The site on the hydrogenase assembly protein HupF, from Desulfobulbaceae, posed a problem of mixed chemistry. A binder had to cover a helix rich in leucine and methionine, along with neighbouring strands where histidines lay among nonpolar side chains, without stranding polar groups away from water. All structures and binding outcomes described here were predicted by computation, and none came from an experiment.

The target sequence: MCLAIPLQVRDLKYEEEGAEPSVAVVAGAGISKEIRLDMVDRLPEPGEYVIVHAGFAIHTLSAEEAEQNLGLLRAMAESLAKAGQLPEILPE

The starting minibinder, of 91 residues: SVRMRYELFLSHLRMLRWLARVSRDVGFPEDLARQLMRQSVAPGRSLLAKLYELSPGDVRRIHDLYDEAAEHPYDDGPVNEIIDIVERALN

The predicted pose of the binder on its target:
Amino acid sequence: MCLAIPLQVRDLKYEEEGAEPSVAVVAGAGISKEIRLDMVDRLPEPGEYVIVHAGFAIHTLSAEEAEQNLGLLRAMAESLAKAGQLPEILPE
Amino acid sequence: SVRMRYELFLSHLRMLRWLARVSRDVGFPEDLARQLMRQSVAPGRSLLAKLYELSPGDVRRIHDLYDEAAEHPYDDGPVNEIIDIVERALN
């Protein structure tokens, strides 16, 4: 079971010159994949992060927001470890 | 496949339900839990309609339930109801 982790936008792909980007190449947690951008609340720039659902970006985070999110996830992981909960959750 | 798409959504929702329960159990600060739950954003209304067989009412309810889950991060009830809605649509 894994938490939703923001994935960093590394590159943007365009269908036509001058158009808005339609696909982002994203990376994180040892993976890299292409994500559709036609349903996202705000188009990301390279270096920003996205939350992904079913191959679509659904939310864009600035680098600062993503750092805050990852910090919260780390704080939760520390609380779980202190309570003895973490080992049962992290086969990955 | 369509079924895989539902199961991935349900897996994510079950993770959120677990997060609410464990946050309460381990005493994770409520303000931090709220922030964490708020970052678990609902898929947009159009995307939910596009990917799943959900009525407009169910889509609206799911969005309201995500908001409730963020406002009450120790209460797994709102996420439980989202799971029920999605499971009914799958079946």

The binder presented its first two helices and the loop between them to the target. Each variant was made from the working design, meaning the best binder up to that point.

The first variant changed binder Val26 to Tyr, Phe28 to Trp and Gln39 to His. Val26 had rested on target Ala83 and Phe28 on Ala75 and Met76, while Gln39 hydrogen-bonded to Asn69. For this binder, the substitutions were predicted to hinder binding severely. No reliable pose emerged, so crowding by the larger rings was only a possible explanation.

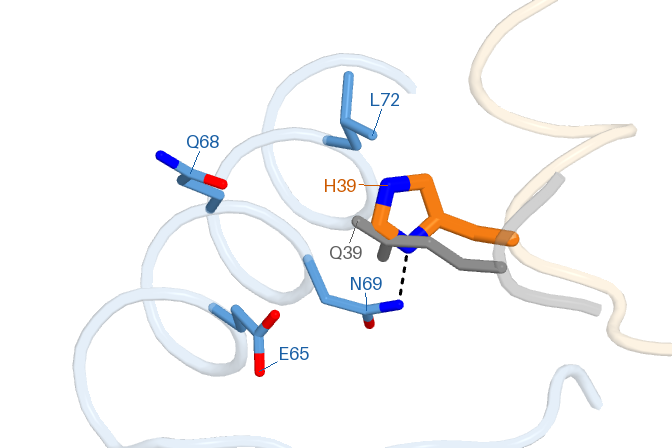
Binder Gln39 to His beside target Glu65, Gln68, Asn69 and Leu72, with the old side chain gray, the new one orange and target residues blue. Only one of the repeated predictions is pictured each time, with dashes for its possible hydrogen bonds; only those that persist from model to model count as bonds in the text.

Next came His12 to Val, Leu19 to Asn, Leu47 to Ala and Tyr52 to Arg. On the target, His12 had grazed Ala4, Leu19 had met Met76, Leu47 had covered Met39 and Phe56, and Tyr52 had hydrogen-bonded to His53. The bottom line was essentially unchanged predicted binding, and the set was not kept. In a shifted pose, Val12 lay against target His53 and Ile58 while the other altered positions lost their partners, so gains may have offset losses.

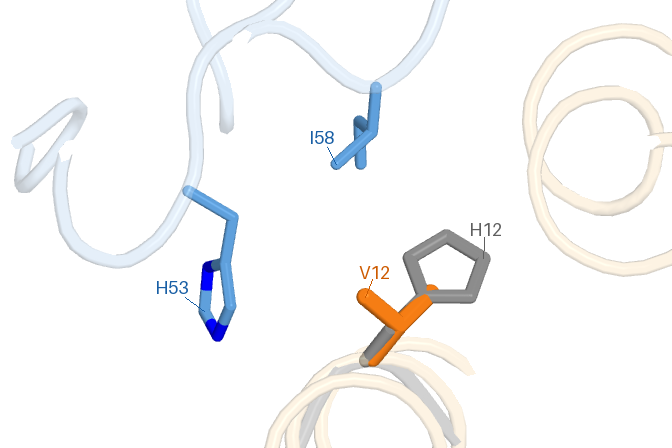
Binder His12 to Val near target His53 and Ile58, with the old binder laid onto the new pose.

Phe28 to Tyr was then tried alone, at the loop position covering target Ala75 and Met76. Of the working design and this variant, neither was predicted to be the better binder, and Phe28 stayed. The tyrosine sat on target Met76 and Ser79, suggesting that either ring could cover the methionine.

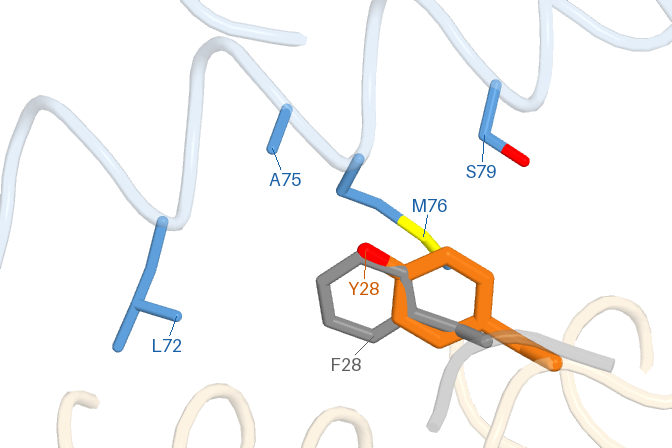
Binder Phe28 to Tyr with target Leu72, Ala75, Met76 and Ser79.

Another variant combined Phe28 to Arg with Leu32 to Gln, Gln35 to His and Leu36 to Lys in the second helix. The phenylalanine and leucines had covered target Leu72, Leu73, Ala75 and Met76, and Gln35 had hydrogen-bonded to Gln68. The complex was predicted to form far less readily. The binder could not be placed with confidence, plausibly because charged and polar groups now faced a greasy surface.

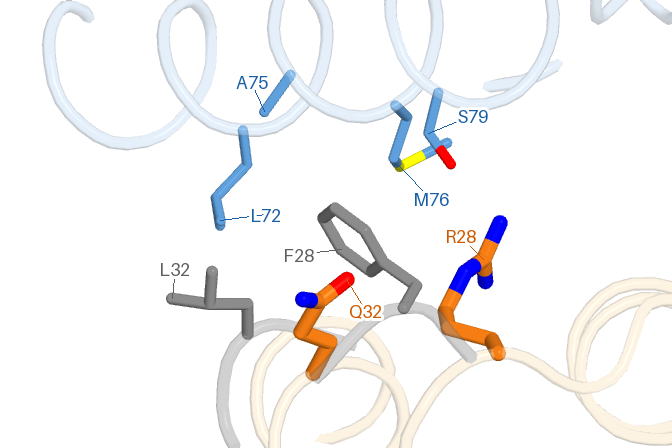
Binder Phe28 to Arg and Leu32 to Gln with target Leu72, Ala75, Met76 and Ser79.

Arg5 to Tyr, Phe28 to Trp, Leu32 to Ile and Tyr52 to Phe followed. Arg5 had touched target Ala54, Phe28 and Leu32 the target helix, and Tyr52 the target's His53. Predicted binding dropped. The pose shifted, with Tyr5 on target Met39 and Trp28 reaching Leu80, but Ile32 only brushed Leu72 and Phe52 had no lasting partner. Looser packing at position 32 may have contributed.

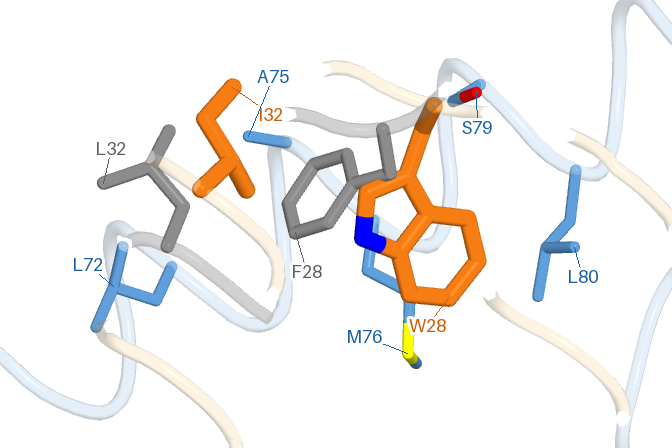
Binder Phe28 to Trp and Leu32 to Ile with target Leu72, Ala75, Met76, Ser79 and Leu80.

Ser23 to Asp altered a first-helix residue that only grazed target Met76. With aspartate in the binder, predicted affinity rose, and this became the working design. Asp23 made scarcely any contact either, so its own interactions did not explain the gain. The binder settled differently, bringing Arg5 and Leu8 onto target Met39 and Leu8 onto His53, while contacts made by binder Phe9, Trp18 and Val41 were lost.

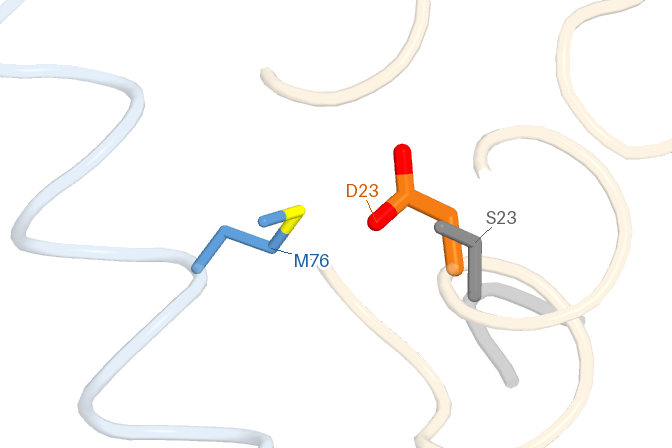
Binder Ser23 to Asp beside target Met76.

The next substitutions were His12 to Phe, Gln39 to His and Pro43 to Ala. His12 now touched target Ile58 and shared a backbone hydrogen bond with His53, Gln39 bonded to Asn69, and Pro43 lay on Ile51, Ile58 and His59. Together they were predicted to help binding, and all were carried forward. Phe12 kept the backbone bond and covered target Ala4, His53 and Ile58. Binder His39 still touched Asn69, without the hydrogen bond, and Ala43 retained the proline's partners. Fuller packing by the phenyl ring and a more regular second helix were both plausible, though neither was isolated.

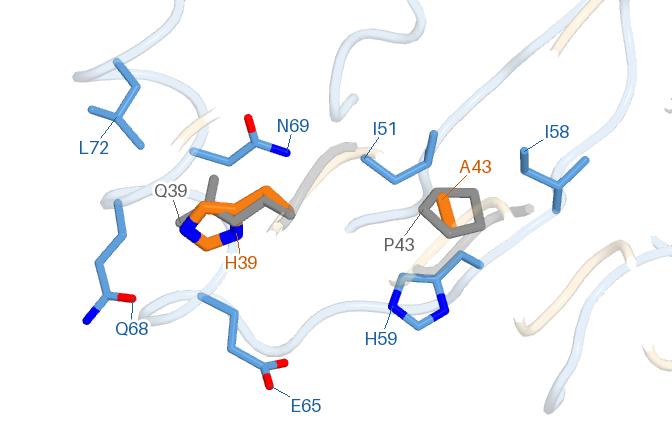
Binder Pro43 to Ala and Gln39 to His with target Ile51, Ile58, His59 and Asn69.

Trp18 to Val, Val26 to Leu and Lys50 to Val came next. Trp18 had leaned on target Leu3, Val26 on Leu80 and Ala83, and Lys50 on Met39. The net prediction was much poorer binding, with no dependable pose. Valine is short and a mediocre helix former, so reach and helical stability may both have suffered.

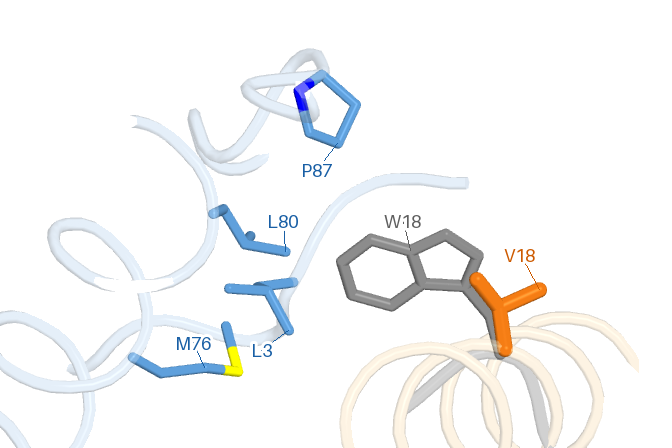
Binder Trp18 to Val near target Leu3, Met76, Leu80 and Pro87, with the variant laid onto the earlier pose.

Another variant carried Val26 to Thr, His39 to Met and Leu47 to Tyr. Val26 had contacted target Leu80 and Ala83, His39 had met Asn69, and Leu47 had rested on Ile58. Of the two designs, the better predicted binder was the working design. The new residues kept those partners, and Tyr47 added a hydrogen bond to target His53. However, binder Leu8 lost its contact with that histidine and Phe12 its backbone bond, so the tyrosine may have displaced more useful interactions.

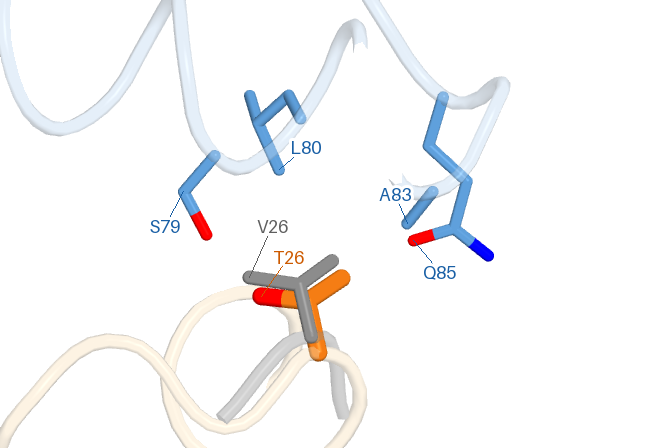
Binder Val26 to Thr with target Ser79, Leu80, Ala83 and Gln85.

Leu8 to Trp, Asp23 to Tyr, Val26 to Ile and Leu47 to Phe were tried together. Leu8 had sat among target Met39, His53 and Phe56, Asp23 on Met76, Val26 on Leu80 and Ala83, and Leu47 on Ile58. This complex was expected to form much less readily. Every new side chain still found the target, and Trp8 hydrogen-bonded to the His53 backbone, so the contacts offered no clear explanation. The added bulk may have strained the fit.

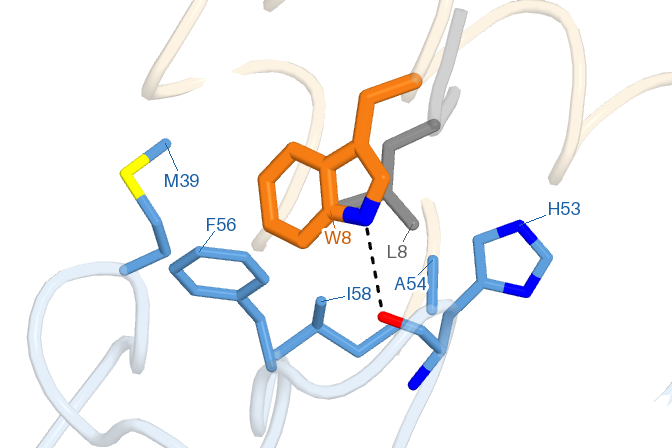
Binder Leu8 to Trp with target Met39, His53, Ala54, Phe56 and Ile58.

Then came Val22 to Ala, Asp23 to Thr, Ser46 to Ala and Ala69 to Val. Val22 had touched target Leu80, Asp23 had met Met76, and Ser46 had hydrogen-bonded to Asp41 and His59, while binder Ala69, in the third helix, had no regular partner. Predicted binding rose, making this the working design. Thr23 stayed on target Met76, Ala46 lay against Asp41 and His59 without the hydrogen bonds, Ala22 only skimmed Leu80, and Val69 remained out of contact. Removing a charge beside methionine, or adding helix-favoring alanines, could have been responsible.

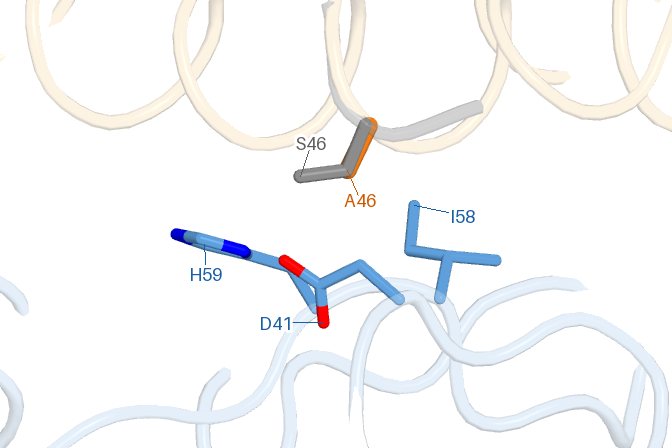
Binder Ser46 to Ala with target Asp41, Ile58 and His59.

The following variant changed Phe28 to Val, Leu47 to Val and Lys50 to Arg. Phe28 had covered target Ala75 and Met76, and the other two had touched Ile58 and Met39 respectively. With these in the binder, computed affinity fell sharply. Val47 and Arg50 kept their partners, but Val28 merely grazed target Ser79, and binder Trp18 came off Leu80. Loss of the loop's aromatic ring seemed the likeliest cause, although it was not tested alone.

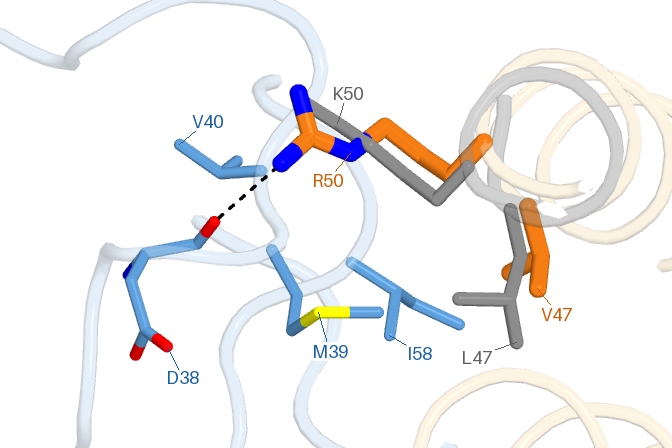
Binder Lys50 to Arg and Leu47 to Val with target Asp38, Met39, Val40 and Ile58.

Ser11 to Tyr, Leu36 to Ile, Ala43 to Leu and Ala46 to Ser formed another set. Ser11 had hydrogen-bonded to target His53, Leu36 had covered Leu72, Leu73 and Met76, and the alanines had faced Asp41, Ile51, Ile58 and His59 between them. The set was predicted to hinder binding greatly. No trustworthy pose was available to inspect, but positions 11 and 43 may have lacked room for large side chains.

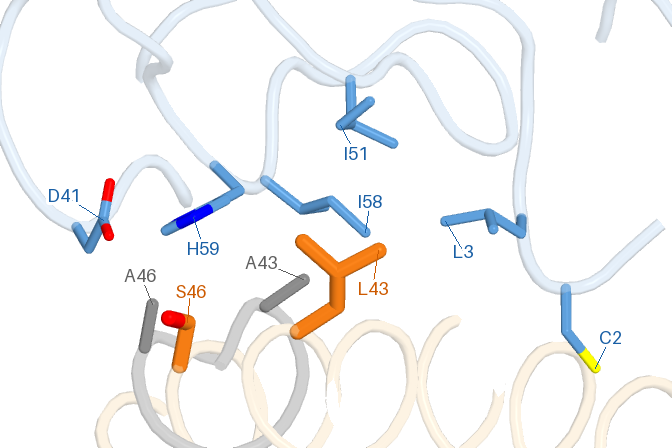
Binder Ala43 to Leu and Ala46 to Ser with target Asp41, Ile51, Ile58 and His59.

Met4 to Arg, Ser11 to Asn, Val26 to Met and Ala43 to Tyr followed. Binder Met4 had lain on target Phe56, Ser11 had bonded to His53, Val26 had skimmed the region around Leu80, and Ala43 had faced the strands. The upshot was far poorer modelled binding. Met26 and Tyr43 gained contacts, but Arg4 left the target, Asn11 lost the hydrogen bonding, and binder Leu8 parted from target Met39 and Phe56. The new packing apparently could not repay a loosened first helix.

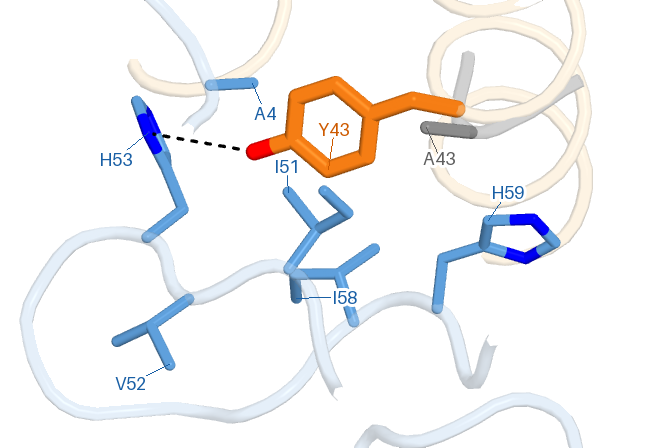
Binder Ala43 to Tyr with target Ala4, Ile51, His53, Ile58 and His59.

Another variant made Leu8 to Tyr, Met15 to Pro, Trp18 to Tyr and Leu32 to Ile. Leu8 had contacted target Met39, His53 and Phe56, and Leu32 had met Leu72. Met15 and Trp18 had shared target Met1 and Leu3, with the tryptophan also reaching Leu80 and Pro87. Of the two, the working design was by far the better predicted binder. The variant had no convincing pose, perhaps because proline, lacking an amide hydrogen, disrupted the middle of the first helix.

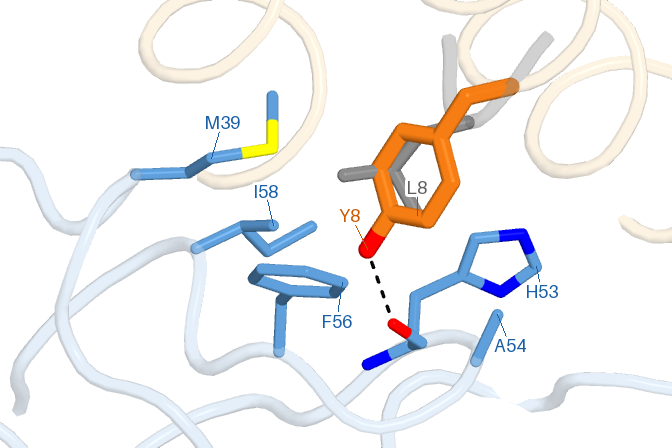
Binder Leu8 to Tyr with target Met39, His53, Ala54, Phe56 and Ile58.

Arg14 to Met, Ala46 to Gly and Leu47 to Asp were also combined. Arg14 had brushed target Met1, Ala46 had rested on Asp41 and His59, and Leu47 on Ile58. The complex was predicted to form far less readily. Met14 still only brushed the target, Gly46 gave up most of the alanine's packing, and Asp47 set a carboxylate against target Ile58. Binder Phe12, Met15 and Trp18 also lost contacts. A more flexible helix and a charge on a nonpolar surface were both credible causes.

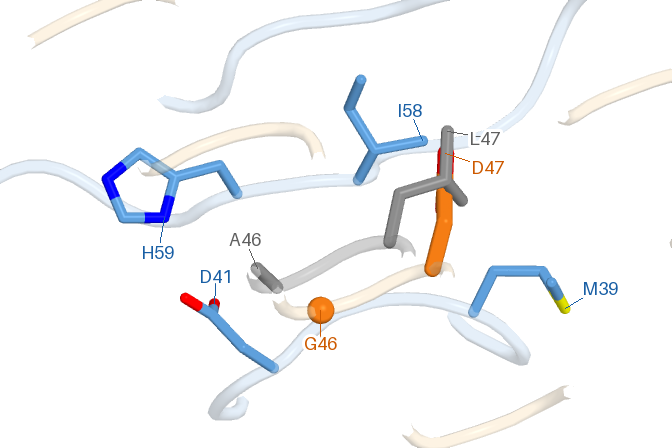
Binder Ala46 to Gly and Leu47 to Asp with target Met39, Asp41, Ile58 and His59.

The best design overall was therefore the eleventh variant, predicted to bind far better than the start and with a confidently modelled interface. Its net substitutions were His12 to Phe, Val22 to Ala, Ser23 to Thr (by way of Asp), Gln39 to His, Pro43 to Ala, Ser46 to Ala and Ala69 to Val.

Its sequence: SVRMRYELFLSFLRMLRWLARATRDVGFPEDLARQLMRHSVAAGRALLAKLYELSPGDVRRIHDLYDEVAEHPYDDGPVNEIIDIVERALN

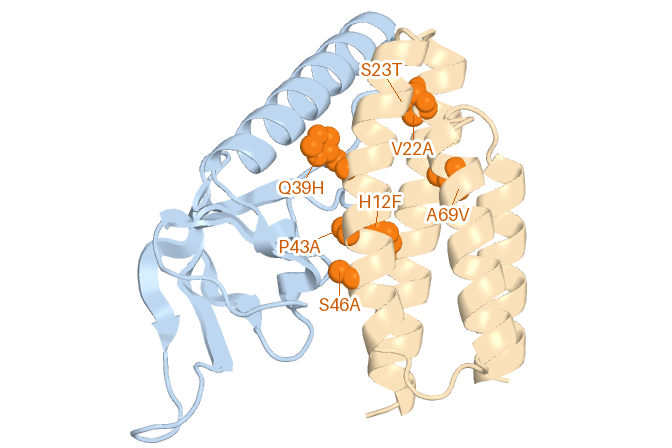
The whole final complex, with the target pale blue, the binder pale orange and side chains that differ from the start as orange spheres.

Since most substitutions came in groups, preferences at single positions remained inferences. Around target His53, Phe56 and Ile58, the predictions favored a first helix bearing an aliphatic Leu8, a small hydrogen-bonding Ser11 and an aromatic Phe12, followed by long nonpolar Met15 and Trp18 over the target's amino terminus. Along target Leu72 to Met76, they favored Phe or Tyr at binder position 28 and leucines at 32 and 36. Near target His59, they favored alanines at binder positions 43 and 46.

The predictions went against variants with bulkier residues at binder positions 8, 11, 26 or 43, charges in place of Phe28, Leu36 or Leu47, or proline or glycine introduced into the contact helices. They tended to favor close nonpolar packing over additional hydrogen bonds, which appeared in several variants predicted to bind more weakly.